The target was the tail assembly chaperone from Lactobacillaceae.

Target sequence: MLKLDLRNKDGKVEHFQETFVPALKLIEGLKLTPENFPDLDESDWMEKNAEFMASCFEDKSVTKQRILDGVAAWDFNKVFNTFNQQLFGIDPKKVAASESAEKKH

Starting nanobody (numbered sequentially along the chain): QVQLVESGGGLVQAGGSLRLSCVVSGSISSVNVMGWYRQAPGKQRELVAAITSGGVTYYVDSVKGRFTISKDNAKKTVYLQMNSLKPEDTADYFCNLRKFGSRRDQVWGQGTQVTVSS

In silico complex, binder last:
Amino acid sequence: MLKLDLRNKDGKVEHFQETFVPALKLIEGLKLTPENFPDLDESDWMEKNAEFMASCFEDKSVTKQRILDGVAAWDFNKVFNTFNQQLFGIDPKKVAASESAEKKH
Amino acid sequence: QVQLVESGGGLVQAGGSLRLSCVVSGSISSVNVMGWYRQAPGKQRELVAAITSGGVTYYVDSVKGRFTISKDNAKKTVYLQMNSLKPEDTADYFCNLRKFGSRRDQVWGQGTQVTVSS
């Protein structure tokens, strides 16, 4: 399941979700590499990642621009990383436990 | 900290087989995605196959039924079994590791050349 929370112009948080995302989208996401797009800077990557996230939703109101407007600047990398974990079917609780175990070693 | 070392590339005739290995050195997350990518001269690096730490596999259409990705957690090794090789499979093959599926926490190997002669 994909989840995305976006702040609208009125400051209200709207909740979007997808219960089915084709495995093709995971493949497309894996092809988004710096090696394939060597001329992109960090701001270009933010736009490309937002475009990819939007492409995973059947809800056409979830657009690249809606994501760029609705996610706080300091949260964007966290939002994108959480989105990728969801896309791979990764449990956030397992990620937190694995991060704690890595810090111990 | 994490290093990936590919091996198993070489020259093989069309219809032949090769097995690529990717050994992970260093400490890795138990939650990850590993993949094989390839790059032919003048082309972009393309995904070939991926495997999650949970054992779920993904393949691009051009290799489905011919290539098999697998892993051995005890050896920290990911394999690509390549069967029914075609000249179009000629490329440098690269191993990739994405910690927690994150684009920012990824590591590449140096690559291993596969050449398929007709």

Every structure and outcome here was computed by a prediction model, and none was measured in an experiment.

The first trial, p.Gly101His, scored far below the starting nanobody, which stayed as the baseline. Gly101, in CDR3, had made only glancing contact with target Asn84 and Phe88, and the variant could not be placed reliably on the target. There may have been no room for a ring, or the loop may have needed glycine's backbone freedom.

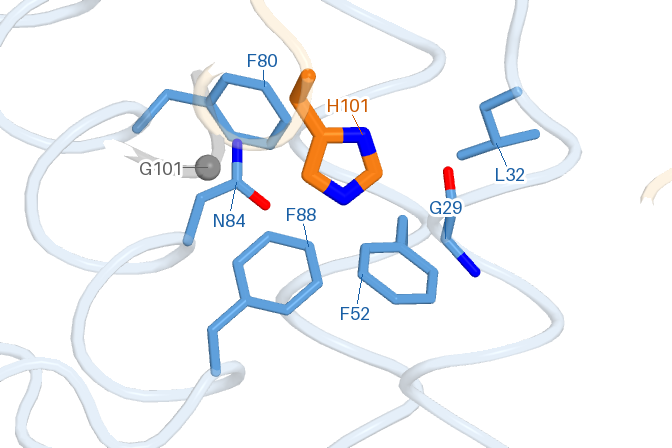
The p.Gly101His change overlaid on the earlier pose near target Phe80, Asn84 and Phe88, with the old side chain gray, the new one orange and target residues blue. Each close-up shows one of several predicted models, with close polar atoms joined by dashes; the text follows the consensus of the predictions, so the two can differ.

Next, p.Val31Met + p.Lys99Ser + p.Ser102Gly scored below the baseline. Val31 in CDR1 had rested against target Ile90, Lys94 and Val95. In CDR3, Lys99 had formed a salt bridge with target Glu102, and Ser102 a hydrogen bond with target Asn81. Losing that charge and hydroxyl could have hurt, but there was no dependable pose to check this against.

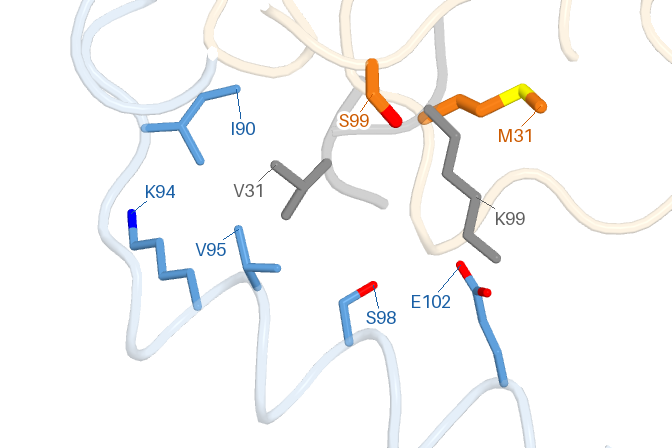
The p.Val31Met and p.Lys99Ser changes on the earlier pose, with target Ile90, Lys94, Val95 and Glu102.

The combination p.Ile28Pro + p.Gly54Glu + p.Arg103Gly + p.Gln106Glu scored above the baseline and replaced it. In CDR3, Glu106 hydrogen-bonded to target Thr33, where glutamine had only brushed Pro34. Gly103 gave up the packing against target Trp45, which the binder's Arg104 took over. Pro28 in CDR1 lost a faint contact with target Glu102, while Glu54 in CDR2 came just within reach of target Gly89, Ile90, Asp91 and Lys94.

Elsewhere, binder Arg98 gained a hydrogen bond to the backbone of target Gly29, while binder Lys99 lost its salt bridge. A carboxylate is a good partner for a threonine hydroxyl, so Glu106 may have helped, though no change was isolated.

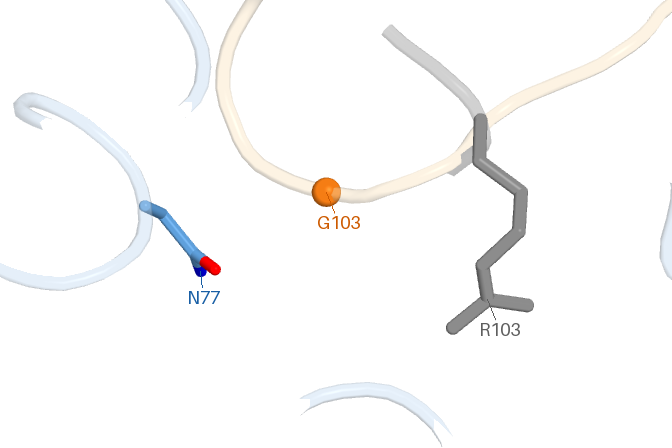
The p.Arg103Gly change with target Asn77, the old binder overlaid on the new pose.

With p.Val31Ala + p.Thr52Ile + p.Gly103Arg + p.Glu106Gly, the design scored far below the new baseline. Val31 had packed against target Ile90, and Thr52 in CDR2 against target Phe88, while Gly103 had no regular partner. No convincing complex emerged. Alanine offered less hydrophobic surface and glycine could not supply the carboxylate that had met target Thr33, either of which might have contributed.

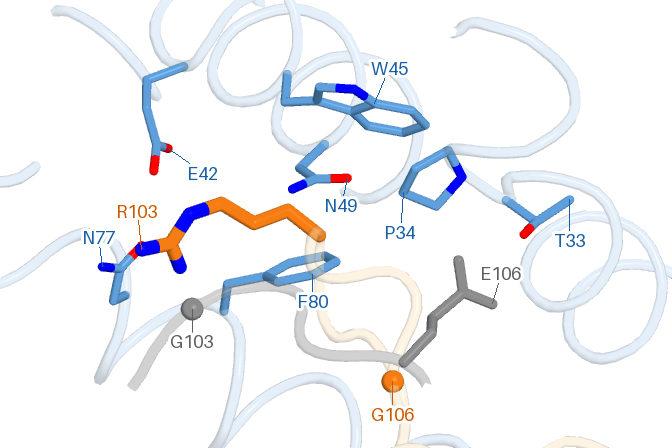
The p.Gly103Arg and p.Glu106Gly changes on the earlier pose, with target Thr33, Pro34, Trp45 and Phe80.

On its own, p.Asn32Ser scored about level with the baseline and was not kept. Neither side chain at this CDR1 position engaged the target consistently, which fits the neutral result. Binder Phe100 picked up a backbone hydrogen bond to target Gln85, with no evident benefit.

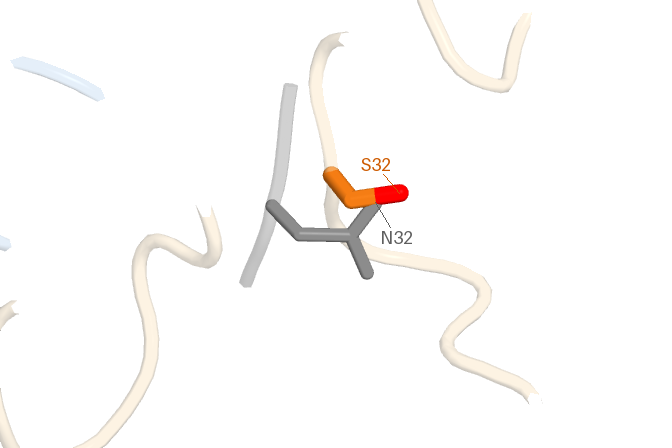
The p.Asn32Ser change, with no target residue near enough to draw.

The trial of p.Glu54Asp + p.Phe100Leu + p.Gly103Arg + p.Glu106Gly came in far below the baseline. Phe100 in CDR3 had leaned on target Asn84, whereas Glu54 had been peripheral, and the variant's placement was uncertain. This was the second large drop involving both the return of Arg103 and the loss of Glu106 with its bond to target Thr33. That cast suspicion on the pair, although other changes accompanied it both times.

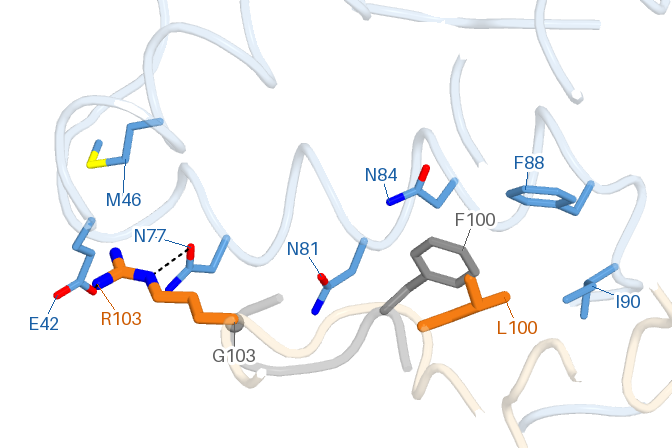
The p.Phe100Leu and p.Gly103Arg changes with target Glu42, Asn81, Asn84 and Phe88.

A variant carrying p.Val33Ile + p.Ala50Phe + p.Tyr58Leu + p.Arg98Lys scored far below the baseline. Val33 in CDR1 and Tyr58 in CDR2 had both contacted target Phe88, and Ala50 had grazed target Leu30. Arg98 in CDR3 had hydrogen-bonded to the target backbone at Gly29, Leu30 and Leu32. Lysine cannot reproduce arginine's broad, flat array of donors, and the larger residues at 33 and 50 may have crowded the site. Without a reliable pose, both ideas remained inferences.

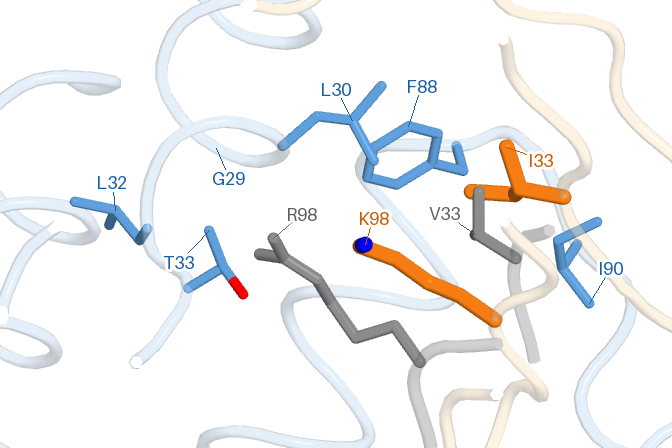
The p.Arg98Lys and p.Val33Ile changes with target Gly29, Leu30, Leu32 and Phe88.

Then p.Ser30Phe + p.Asn32Met + p.Ser53Phe scored far below the baseline. None of these CDR1 and CDR2 residues had held a lasting target contact, so lost interactions did not explain the drop, and the variant had no trustworthy pose. Bulky hydrophobic groups may have disturbed the loops.

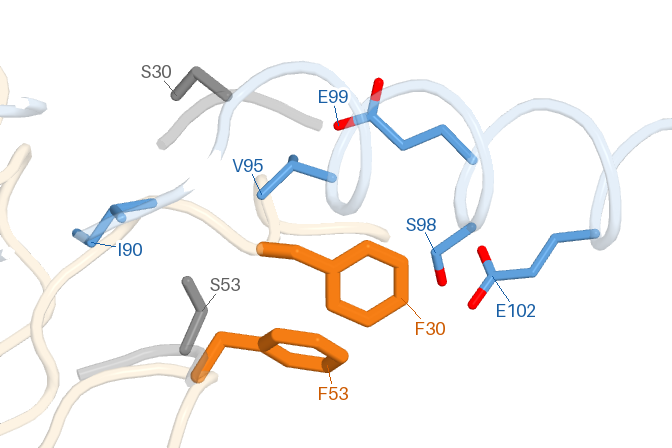
The p.Ser30Phe and p.Ser53Phe changes on the earlier pose, with target Ile90, Val95, Ser98 and Glu102.

The single change p.Ser53Leu also landed far below the baseline. Ser53 had no persistent partner, yet replacing it was enough to leave the complex poorly defined. The contacts gave no explanation, though the position may need a small or polar residue.

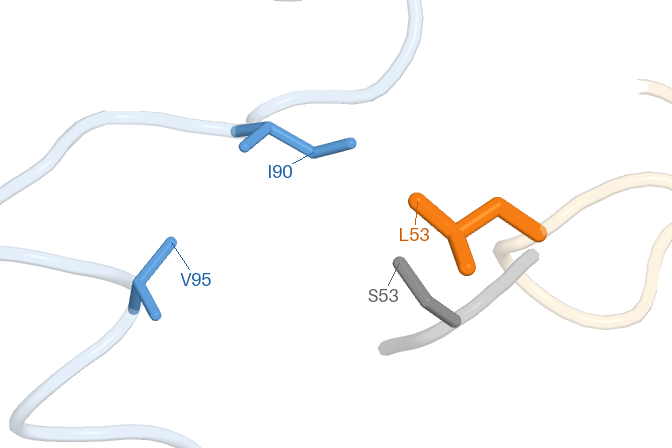
The p.Ser53Leu change with target Ile90 and Val95.

In the next trial, p.Tyr58Trp scored far below the baseline. Tyrosine had lain against target Leu26 and Phe88, and the tryptophan variant could not be positioned with any certainty. Its fused rings were perhaps too large for that hydrophobic patch.

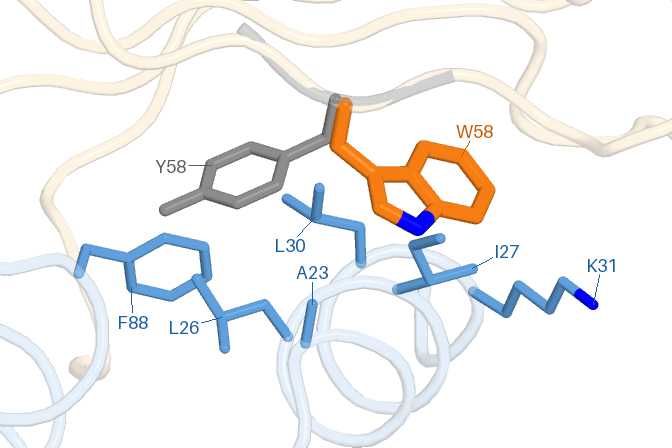
The p.Tyr58Trp change on the earlier pose, with target Leu26, Ile27, Leu30 and Phe88.

At the same position, p.Tyr58Ile scored far above the baseline and was carried forward. Isoleucine kept the contacts with target Leu26 and Phe88 and added Leu30. Farther away, binder Ser29 gained a hydrogen bond to target Ser98, while binder Val31 and Arg104 gained packing against target Lys94 and Phe80, respectively. A compact, branched side chain probably fitted among the target helix's leucines better than either aromatic residue, letting the whole nanobody settle more closely.

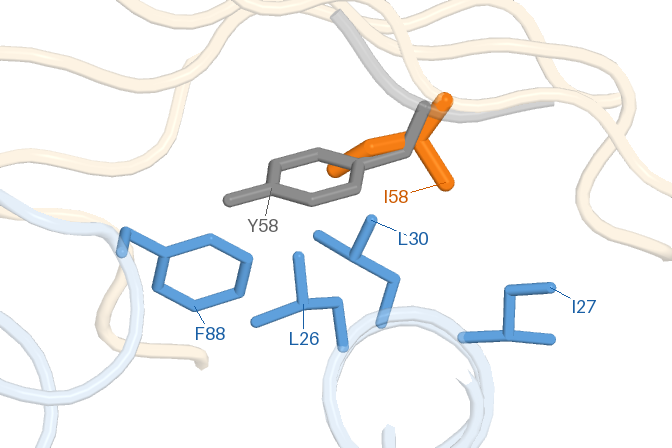
The p.Tyr58Ile change with target Leu26, Ile27, Leu30 and Phe88.

The reversion p.Glu54Gly scored roughly even with this baseline, so Glu54 stayed. The glutamate had by now packed against target Lys94 and formed a salt bridge with it, and glycine did neither. The ion pair apparently added little, as often happens when charged groups can be satisfied by water instead.

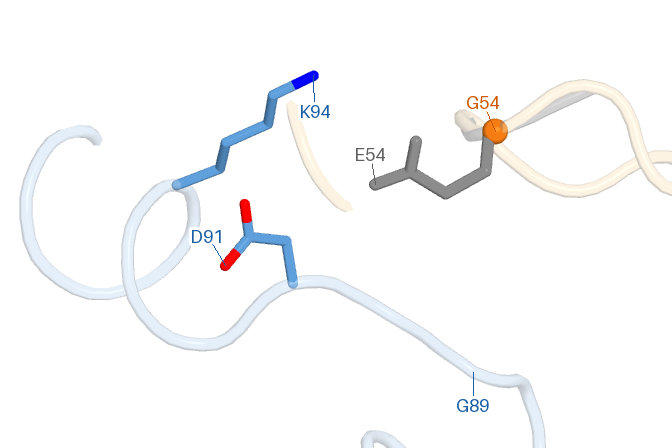
The p.Glu54Gly change with target Gly89, Asp91 and Lys94.

Together, p.Ser29Phe + p.Phe100His + p.Gly103Glu scored above the baseline, and all were adopted. Where Gly103 had only skimmed target Leu32 and Pro34, Glu103 packed against target Pro34, Trp45 and Phe80 and hydrogen-bonded to Asn49. His100 kept phenylalanine's contacts with target Gln85 and Val95, exchanged Glu99 for Asn81, and added a hydrogen bond to Gln85. Both residues seemed to suit a mixed surface by offering packing as well as a polar group.

Phe29 in CDR1 lost serine's hydrogen bonds to target Ser98 and Glu102, so it may have been a passenger. Binder Pro28 now met target Glu102 and binder Arg104 bonded to target Asn49, while binder Val31 and Ile58 lost their packing against target Ile90 and Phe88, respectively.

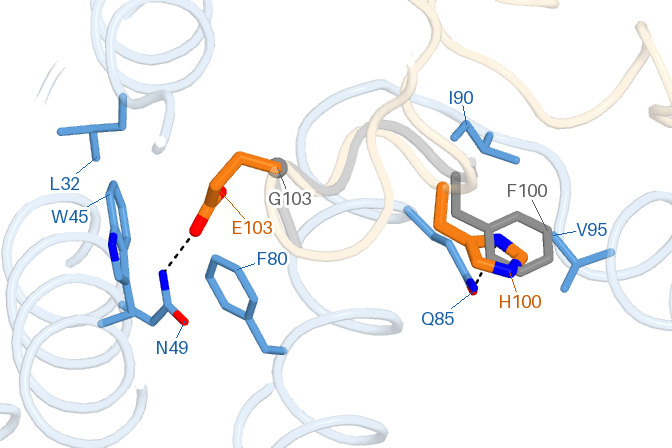
The p.Phe100His and p.Gly103Glu changes with target Trp45, Asn49, Phe80, Gln85 and Val95.

Against that baseline, p.Ser53Phe + p.Arg98Met + p.Gly101Leu scored far below. Methionine could not replace arginine's hydrogen bonds to the target backbone. Ser53 and Gly101 had both sat at the fringe of target Ile90, and each had already fared badly when enlarged alone. With no clear pose for the variant, any of the changes could have been responsible.

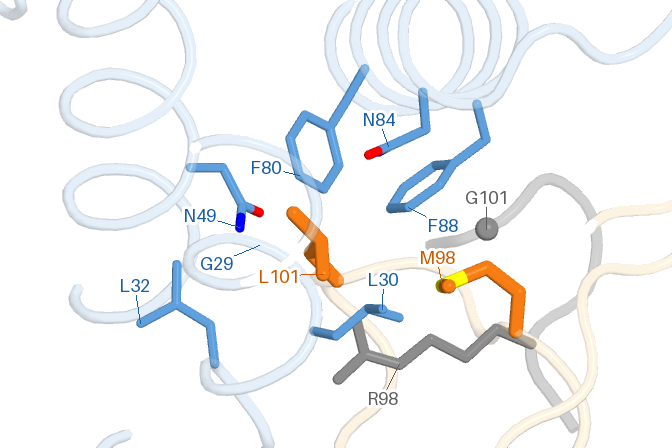
The p.Gly101Leu and p.Arg98Met changes on the earlier pose, with target Gly29, Leu30, Leu32, Asn84 and Phe88.

The set p.Ser30Asn + p.Ile58Met + p.Arg98Val + p.Arg104Glu fell far below the baseline. Ser30 had only a marginal contact with target Lys94, but Ile58 had nestled against target Leu26, Ile27 and Leu30, and Arg98 had held the adjoining backbone. Arg104 had formed a salt bridge with target Glu42, which a glutamate would be expected to repel. The predicted complex was too uncertain to show what mattered most.

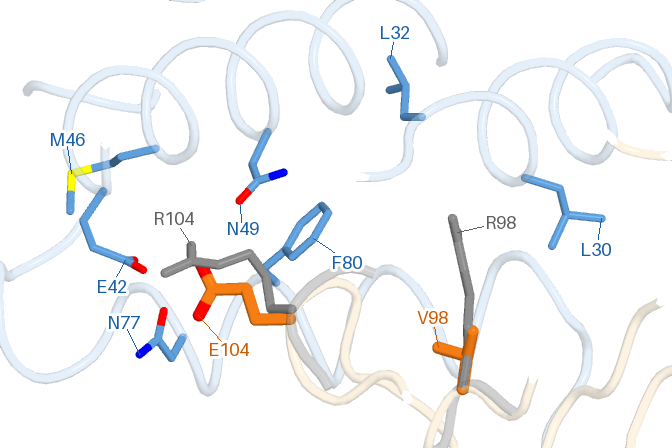
The p.Arg104Glu and p.Arg98Val changes on the earlier pose, with target Leu30, Glu42, Asn49 and Phe80.

Introducing p.Ser30Asp + p.Thr52Ile + p.Lys99Gly + p.Glu106Asp put the score far below the baseline. Asp30 gained a salt bridge to target Lys94, and Ile52 met target Phe88 as threonine had. However, Gly99 lost the salt bridge to target Glu102 that lysine had regained in this baseline. Asp106 lost the hydrogen bond to target Thr33, plausibly because it was a methylene shorter. Framework Arg45 also parted from target Glu35. These losses may have outweighed the new ion pair.

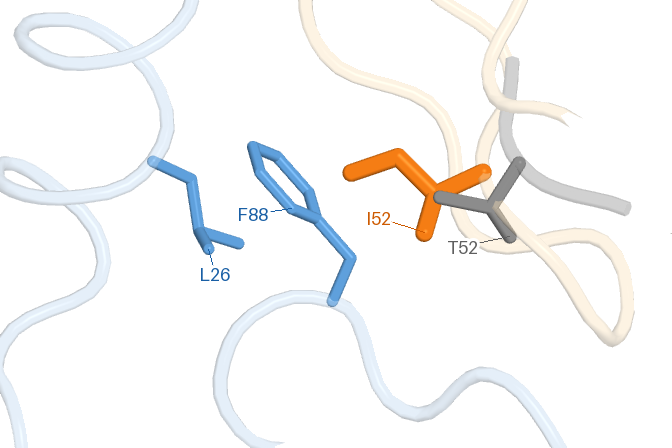
The p.Thr52Ile change with target Leu26 and Phe88.

Restoring starting residues with p.His100Phe + p.Glu103Arg + p.Glu106Gln scored far below the baseline. Phe100 still packed against target Gln85 but made no hydrogen bond to it. Arg103 retained target Pro34, Trp45 and Asn49 but lost Phe80, and Gln106 merely approached target Thr33. Binder Arg45 and Arg104 also lost their respective links to target Glu35 and Asn49. The baseline's acidic residues may have helped organize an otherwise basic CDR3.

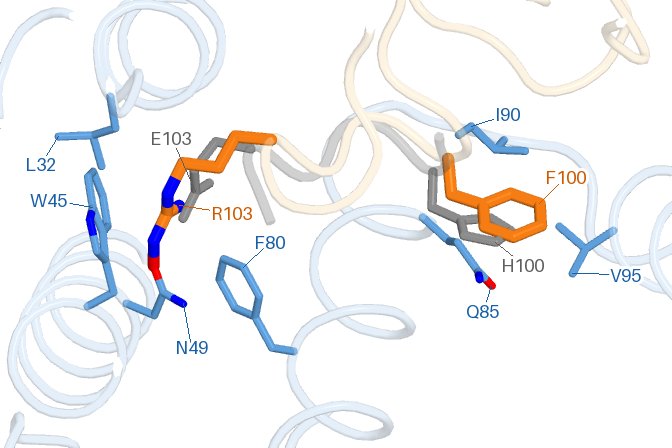
The p.His100Phe and p.Glu103Arg changes with target Trp45, Asn49, Phe80 and Gln85.

For p.Ser53Ala + p.Ile58Thr + p.Arg98Leu + p.Glu103Met, the score was far below the baseline. Leu98 lacked donors for the target backbone, Met103 lacked the carboxylate that had bonded to target Asn49, and Thr58 brought a hydroxyl to a hydrophobic patch. Ser53 had made little contact. No credible pose was found, so these were only possible causes.

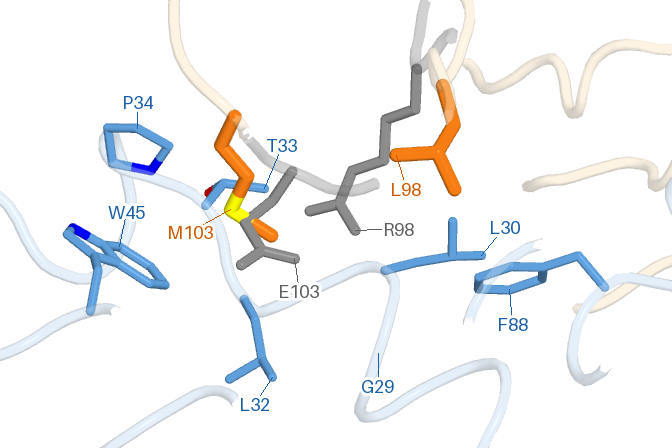
The p.Glu103Met and p.Arg98Leu changes with target Gly29, Leu30, Leu32, Pro34 and Trp45.

Tested alone, p.His100Phe scored below the baseline. Phenylalanine kept target Asn81, shifted from Val95 toward Asn84 and Phe88, and hydrogen-bonded to target Gln85 through its backbone instead. Although binder Gly101 and Ser102 gained backbone hydrogen bonds, Glu103 lost its contacts with target Pro34, Trp45 and Asn49. Histidine was thus favored in this background, perhaps because its polar ring helped position the rest of CDR3.

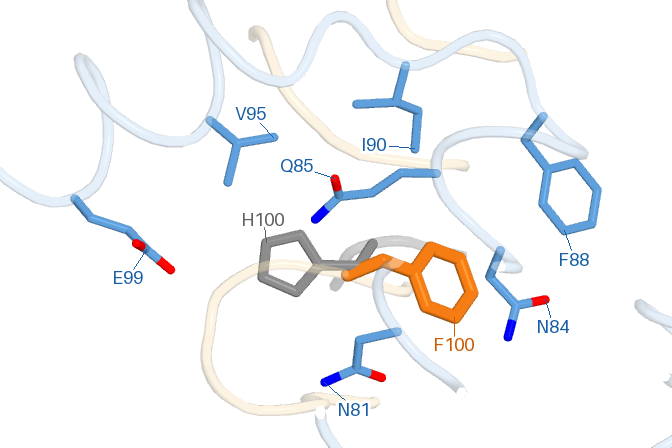
The p.His100Phe change with target Asn81, Asn84, Gln85, Phe88 and Val95.

The best design overall carried p.Ile28Pro + p.Ser29Phe + p.Gly54Glu + p.Tyr58Ile + p.Phe100His + p.Arg103Glu + p.Gln106Glu. It scored far above the starting nanobody, and its interface was predicted with confidence.

Final sequence: QVQLVESGGGLVQAGGSLRLSCVVSGSPFSVNVMGWYRQAPGKQRELVAAITSEGVTIYVDSVKGRFTISKDNAKKTVYLQMNSLKPEDTADYFCNLRKHGSERDEVWGQGTQVTVSS

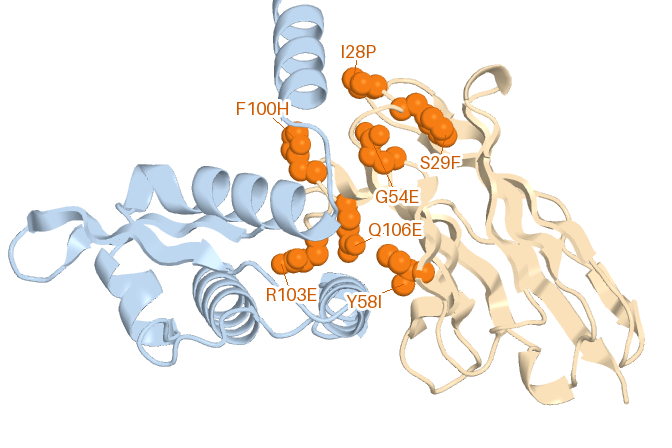
The whole final complex, with the target pale blue, the binder pale orange and side chains that differ from the start as orange spheres.

The predictions favored a binder that covered target Leu26, Ile27 and Leu30 with compact aliphatic side chains, namely Ile58 and framework Leu47, while binder Val33 and Thr52 met target Phe88. Ile58 was the clearest individual gain. Arg98 supplied hydrogen bonds to the nearby target backbone, and every variant lacking it dropped sharply, though always with other changes present. Framework Tyr37, Gln44, Arg45 and Trp108 extended the interface across target Leu30, Glu35 and Asn36.

In CDR3, the favored side chains mostly combined packing with polar contacts: histidine at 100 for target Gln85, glutamate at 103 for target Trp45, Asn49 and Phe80, and arginine at 104 for target Glu42. Glutamate at 106 reached target Thr33, and lysine at 99 paired with target Glu102. Of these, only His100 was tested in isolation.

The predictions argued against aromatic bulk at binder position 58 and large residues in place of Ser53 or Gly101, and less directly against shortening Glu106 or reversing the charge of Arg104. Serine at 32 and glycine at 54 were tolerated. A salt bridge could therefore be dispensable against this target, while a small residue with almost no contacts could be well worth keeping.